# Engineering a minibinder against a BolA family protein

The target was a BolA family transcriptional regulator from Alphaproteobacteria, possibly one domain of the full protein: MSLKKKIQEKLEKIFTPVSCEVQDLSSLHKGHTGYSPKGETHFKVILVSSFFSGKNRVERHQMVHKALAEEIKEIHAMEFVLRSPEEHVV

The starting design was a 69-residue minibinder: QSATDRFVDELKKNNPEIEIVEASKLEKKGDFYYATLIDSDGNKYILKFEPIKGKLPRLDSILFIPAPQ

The site combined a strand edge with a neighbouring helical surface. The binder's fifth strand ran along that edge, with Ile62 and Phe64 pairing backbone to backbone with target Phe80 and Met78, and Asp60 forming a salt bridge with target Arg83. From the binder's first helix, Phe7 and Glu10 rested against target Val58.

All structures and effects on binding described here were computed by a predictive model, not measured in a laboratory. Each mutant was made from, and compared with, the best design so far, called the reference.

## 1. p.Leu59Met and p.Pro66Asp

Binder Leu59, in the fifth strand, lay against target Arg57 and shared a backbone hydrogen bond with it. Pro66, in the following loop, touched target His76. Together, the substitutions were predicted to impair binding severely and were discarded. The model could not place the mutant reliably, so neither its contacts nor the responsible substitution could be identified.

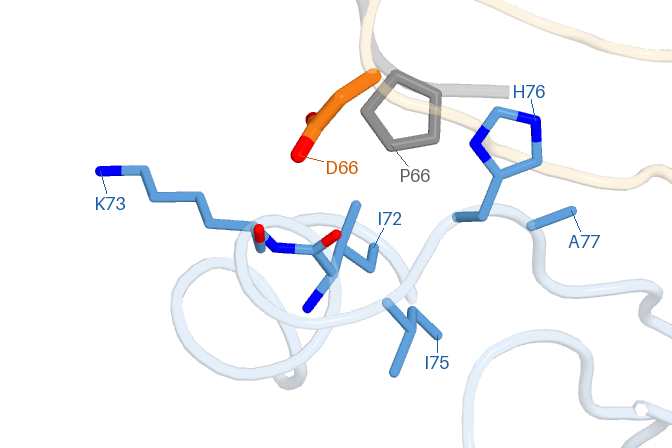
The p.Pro66Asp substitution, with the old side chain in gray, the new one in orange and target residues, including Ile72 and His76, in blue. The close-ups each come from a single predicted structure, whose polar contacts are dashed; some don't hold up in repeat predictions, and the text doesn't count them.

## 2. p.Asp9Glu

Asp9, in the binder's first helix, had no stable contact with the target. Lengthening it left predicted binding essentially unchanged, and the reference stood. Glu9 kept the negative charge and likewise found no partner, which probably explained the tolerance.

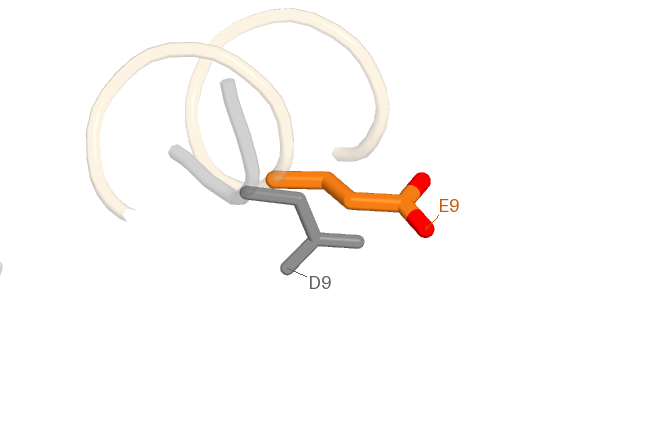
The p.Asp9Glu substitution, with no target residue near enough to show.

## 3. p.Phe64His

Besides pairing with target Met78, binder Phe64 nestled against target His65 and Ile72. The histidine mutant was far less likely to bind, by the model, and was dropped. His64 preserved the strand pairing and the packing against His65, and even hydrogen-bonded to that residue, but it lost Ile72. A smaller, more polar ring apparently could not replace the hydrophobic contact of phenylalanine.

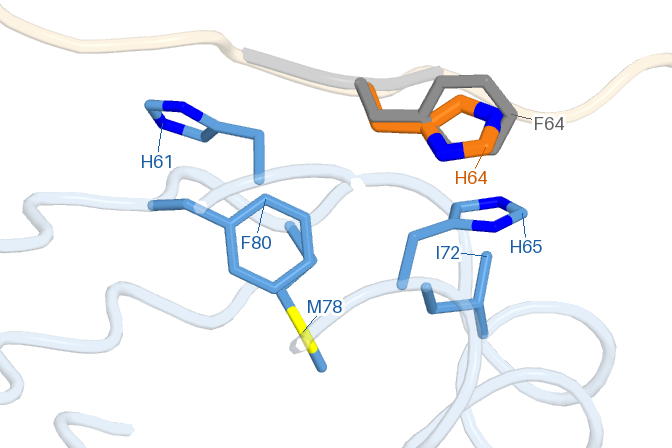
The p.Phe64His substitution among target His61, His65, Ile72, Met78 and Phe80.

## 4. p.Ser61Tyr

Ser61, in the binder's fifth strand, touched target Glu79 and hydrogen-bonded to it. Tyrosine was predicted to impair binding greatly, so serine stayed. No dependable arrangement of the complex emerged. Both residues carry a hydroxyl, but tyrosine holds it much farther from the backbone, and its ring may have crowded the paired strands.

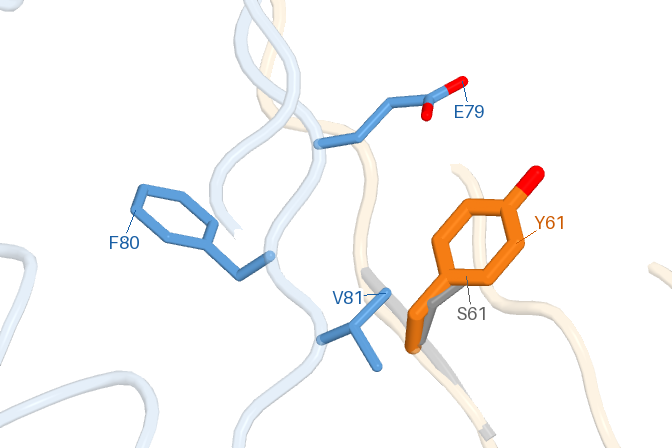
The p.Ser61Tyr substitution beside target Glu79, Phe80 and Val81.

## 5. p.Glu10Asp

Binder Glu10 reached from the first helix to hydrogen-bond with target Asn56 and lean on Val58. With aspartate, the design was about as likely to bind, by the model, and the reference was retained. The shorter side chain kept the Val58 contact but lost the hydrogen bond, suggesting that this bond contributed little.

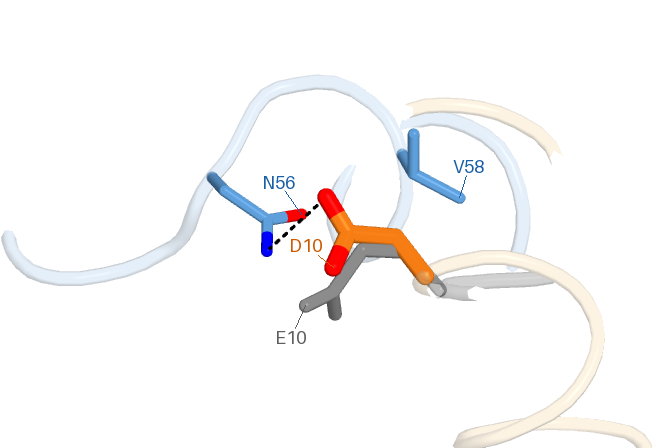
The p.Glu10Asp substitution near target Asn56 and Val58.

## 6. p.Asn14Ile and p.Leu59Phe

Asn14, in the binder's first helix, only grazed target Glu59 and Gln62, while binder Leu59 engaged target Arg57. The pair was predicted to impair binding sharply and was not kept.

Ile14 settled against target Val58, Glu59 and Gln62, and Phe59 added Val58 to the existing Arg57 contacts. Binder Asp60 gained a salt bridge with target Arg57, and binder Ile62 gained packing against target Phe80. However, binder Ser61 lost its hold on target Glu79. The added bulk may have shifted the strand, although neither substitution could be blamed alone. Extra contacts did not guarantee a better prediction.

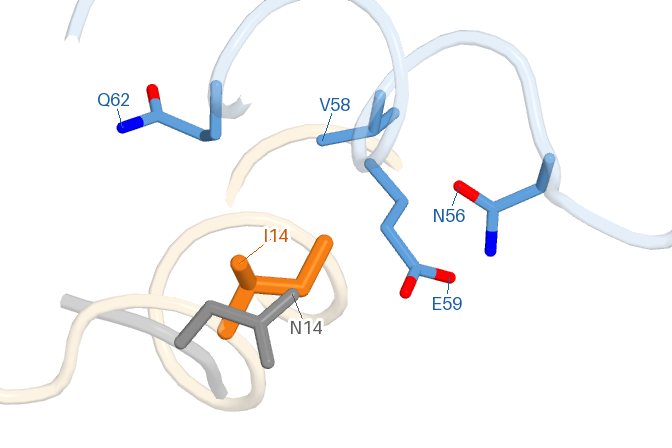
The p.Asn14Ile substitution facing target Asn56, Val58, Glu59 and Gln62.

## 7. p.Asn15Gln and p.Leu63Lys

Binder Asn15, in the loop after the first helix, scarcely reached target Gln62. Leu63, in the fifth strand, lay across target Ala77, Met78 and Glu79. This mutant was predicted to improve binding and became the reference, carrying both substitutions forward.

Gln15 now touched and hydrogen-bonded to Gln62, plausibly because of its extra methylene group. Lys63 kept the packing against Ala77 and Glu79, though not Met78, and binder Ile65 also came to rest on Ala77. The positive charge of lysine may have suited the acidic Glu79, but no salt bridge was seen. The contributions of the two substitutions could not be separated.

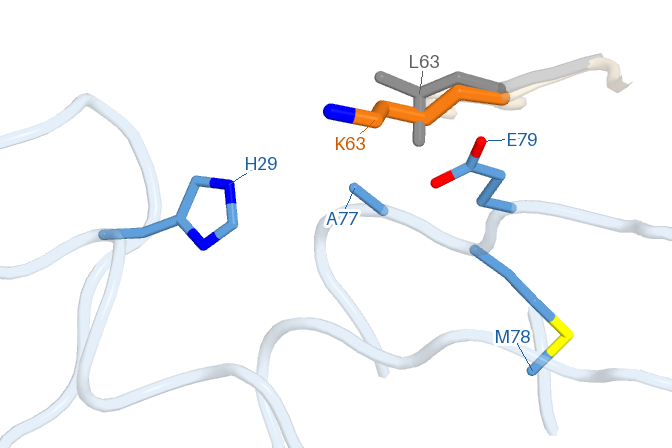
The p.Leu63Lys substitution with target His29, Ala77, Met78 and Glu79.

## 8. p.Val8Phe and p.Asp60Leu

Val8, in the binder's first helix, had no lasting target contact, whereas Asp60 held target Arg83 through a salt bridge and a backbone hydrogen bond. By the model, the double mutant was less likely to bind, and it was set aside. Phe8 found no partner, Leu60 merely brushed target Phe80 and Val81, and binder Gln15 lost its hydrogen bond to target Gln62. Losing the charge pair was a likely cause, but this mutant could not isolate it.

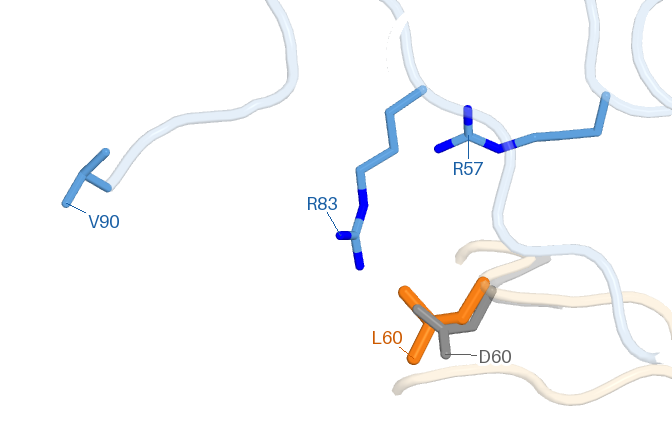
The p.Asp60Leu substitution near target Arg57, Arg83 and Val90.

## 9. p.Thr4Arg

Thr4 sat early in the binder's first helix, without a consistent target partner. Arginine was predicted to impair binding and was rejected. Arg4 did not engage the target either, so the contacts left the result unexplained.

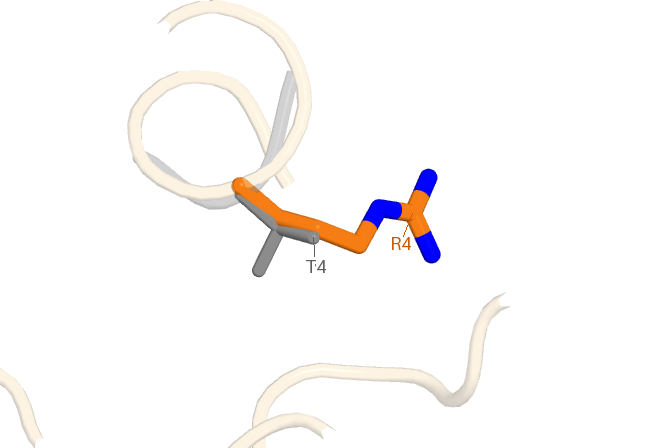
The p.Thr4Arg substitution, with no target residue in drawing range.

## 10. p.Val8Phe

Binder Val8, which lacked a stable target contact, was now replaced alone. The model judged this mutant less likely to bind, and valine remained. Phe8 also stayed out of the interface. Its larger ring might have affected packing within the binder, but the target contacts offered no explanation.

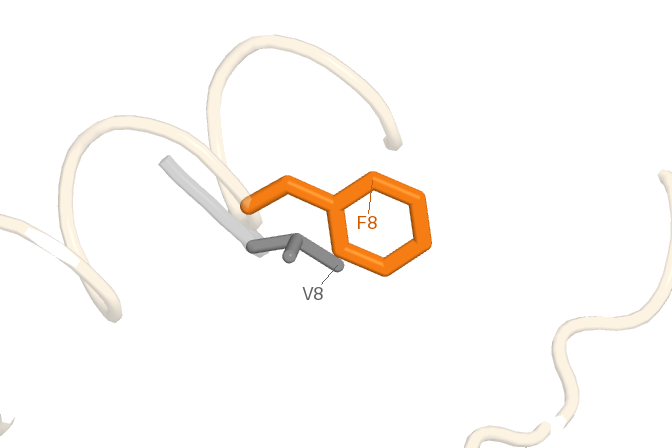
The p.Val8Phe substitution, with no target residue close enough to appear.

## 11. p.Ala23Ser

Ala23 lay in the binder's first strand and had no regular contact with the target. Serine made no appreciable difference to predicted binding and was not adopted. It too lacked a target partner, and so small a change outside the interface was probably easy to accommodate.

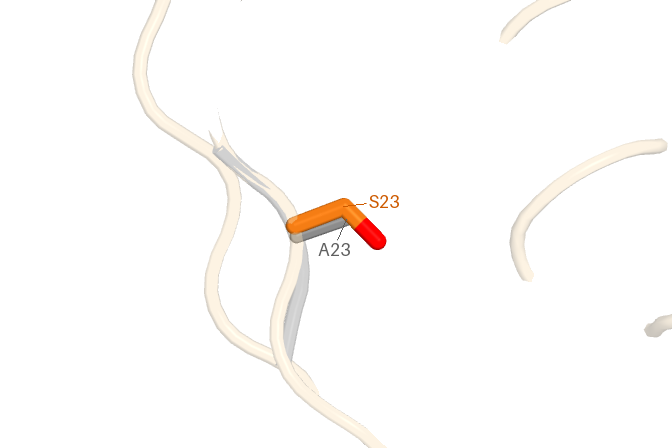
The p.Ala23Ser substitution, too distant for any target residue to be drawn.

## 12. p.Glu10Gln and p.Leu59Phe

Binder Glu10 hydrogen-bonded to target Asn56 and touched Val58, while binder Leu59 shared a backbone hydrogen bond with target Arg57. The combination was much less likely to bind, by the model, and was abandoned. Its position on the target was too uncertain for contacts to be assigned. As in mutants 1 and 6, a large setback accompanied replacement of Leu59. This suggested a sensitive position, although a second substitution was present each time.

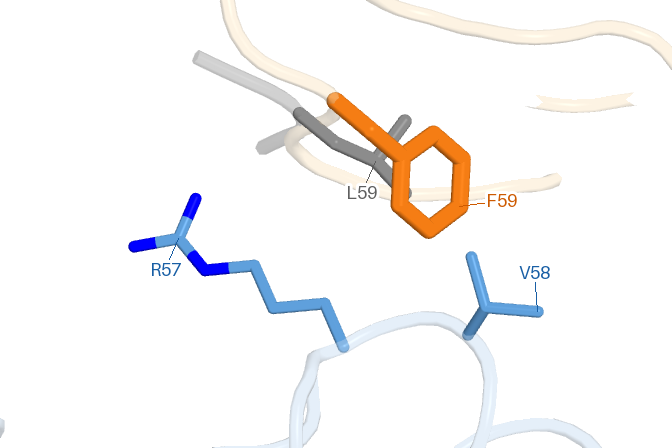
The p.Leu59Phe substitution beside target Arg57 and Val58.

## 13. p.Asp60Leu

Binder Asp60, the salt-bridge partner of target Arg83, was changed by itself. Leucine was predicted to impair binding, and the reference was kept. Leu60 lost the bonds to Arg83 and only skimmed target Phe80 and Val81. Farther along, binder Ile65 and Pro66 parted from target Ala77 and Ile72, respectively. The charge pair therefore seemed to help seat the whole strand.

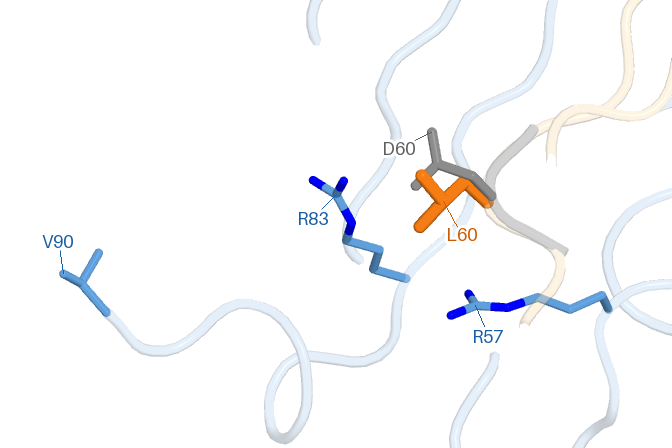
The p.Asp60Leu substitution with target Arg57, Arg83 and Val90.

## 14. p.Phe49Tyr

Phe49, in the binder's fourth strand, made no sustained contact with the target. Adding a hydroxyl to its ring made the design more likely to bind, by the model, and this mutant became the reference. Tyr49 had no stable target contact either, so direct interactions did not explain the gain. An effect on the binder's own fold was one possibility.

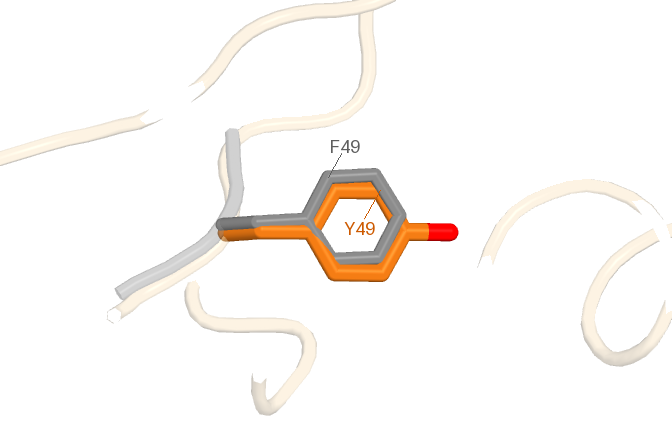
The p.Phe49Tyr substitution, with no target residue near enough to draw.

## 15. p.Pro51Lys and p.Asp60Leu

Pro51 occupied a binder loop with no firm target contact, and Asp60 still paired with target Arg83. Replacing both was predicted to impair binding, so neither change was retained. Lys51 found no partner, and Leu60 exchanged Arg83 for glancing contact with target Phe80 and Val81. The reference's hydrogen bonds from binder Leu11 and Asn14 to target Gln62 also disappeared. Given mutant 13, removing the aspartate could have been sufficient.

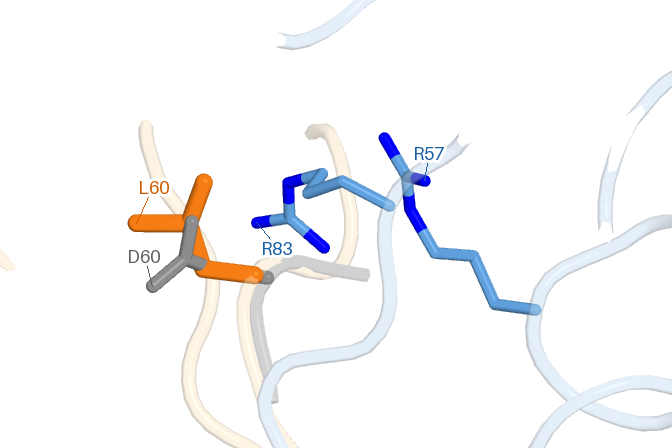
The p.Asp60Leu substitution beside target Arg57 and Arg83.

## 16. p.Asp60Leu

Binder Asp60, bonded to target Arg83, was next replaced alone in the Tyr49 background. By the model, the mutant was again less likely to bind, and aspartate stayed. Leu60 hardly reached target Phe80 and Val81, while target Gln62 lost its contacts with binder Leu11 and its hydrogen bond with binder Asn14. These losses thus did not require Lys51, and they suggested that releasing Arg83 also unsettled the helix side of the interface.

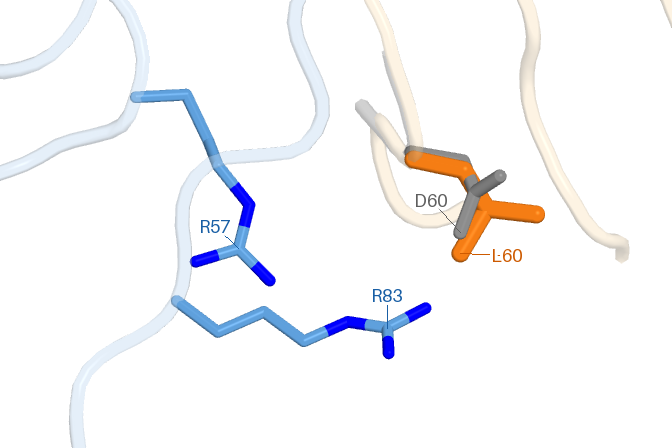
The p.Asp60Leu substitution, shown with target Arg57 and Arg83.

## 17. p.Ile20Tyr

Ile20, in a binder loop, had no persistent target partner. Tyrosine was predicted to impair binding and was not carried forward. Tyr20 also remained outside the interface, and the contacts revealed no cause.

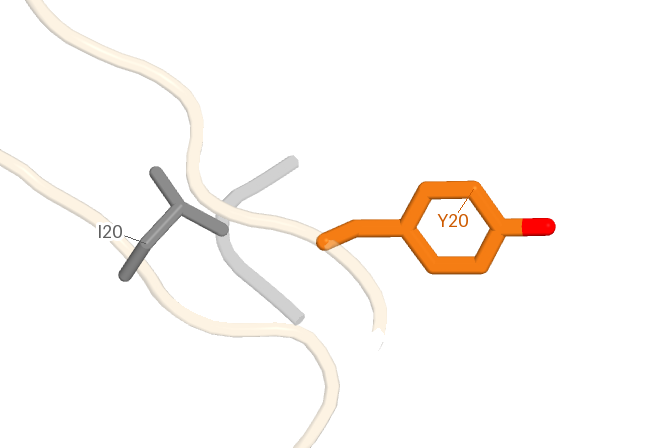
The p.Ile20Tyr substitution, with no target residue close enough to include.

## 18. p.Val8Phe

Binder Val8, still without a stable target contact, was substituted in the reference containing Tyr49. This time predicted binding was about the same, and the reference stood. Phe8 again made no lasting contact. The contrast with mutant 10 could have reflected the changed background or variability in the prediction.

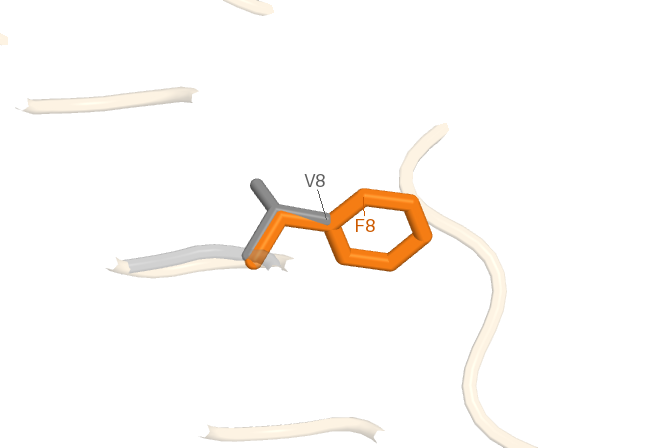
The p.Val8Phe substitution, with the target beyond drawing range.

## 19. p.Val8Phe and p.Glu50Asp

Neither binder Val8 nor Glu50, in the fourth strand, consistently touched the target. Changing both was predicted to impair binding severely, and the mutant was discarded. The model found no trustworthy placement for it. Because p.Val8Phe alone had been neutral in this background, suspicion fell on p.Glu50Asp or on the combination, but the mechanism remained unknown.

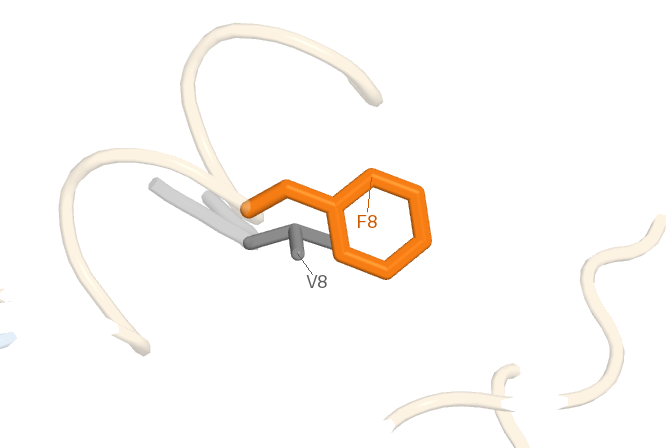
The p.Val8Phe substitution, with the mutant overlaid on the reference's pose and no target residue near enough to show.

## The final design and what the target favors

The best design was mutant 14, carrying p.Asn15Gln, p.Phe49Tyr and p.Leu63Lys: QSATDRFVDELKKNQPEIEIVEASKLEKKGDFYYATLIDSDGNKYILKYEPIKGKLPRLDSIKFIPAPQ

By the model, it was more likely to bind than the starting design, and its interface was predicted with confidence.

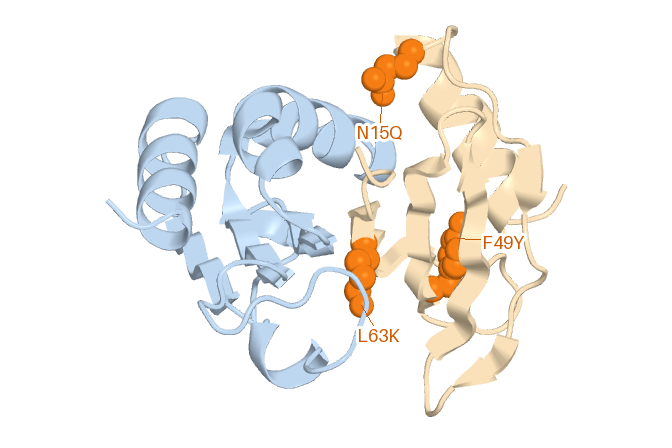
The final complex, with the target in pale blue, the binder in pale orange and side chains that differ from the start as orange spheres.

The predictions favored a binder strand paired with target Met78 and Phe80, bearing side chains matched to their neighbours. Binder position 60 called for an acidic residue facing target Arg83, and position 61 for a small hydrogen-bonding residue beside target Glu79. Position 64 favored a hydrophobic aromatic ring against target His65 and Ile72. Binder Ile62 rested on target His61 but was never varied.

Alongside the strand, binder Phe7, Glu10 and Leu11 covered target Val58, while binder Leu11, Asn14 and Gln15 hydrogen-bonded to target Gln62. Glutamine at binder position 15 and lysine at 63 were favored as a pair, and Tyr49 was favored without any stable target contact.

The predictions argued against leucine at binder position 60, bulky tyrosine at 61 and polar histidine at 64. Less conclusively, they also argued against replacing Leu59. Positions outside the interface were not automatically free to change: the conservative substitutions at 9 and 23 were tolerated, but larger residues at 4, 20 and, in one background, 8 were predicted to impair binding.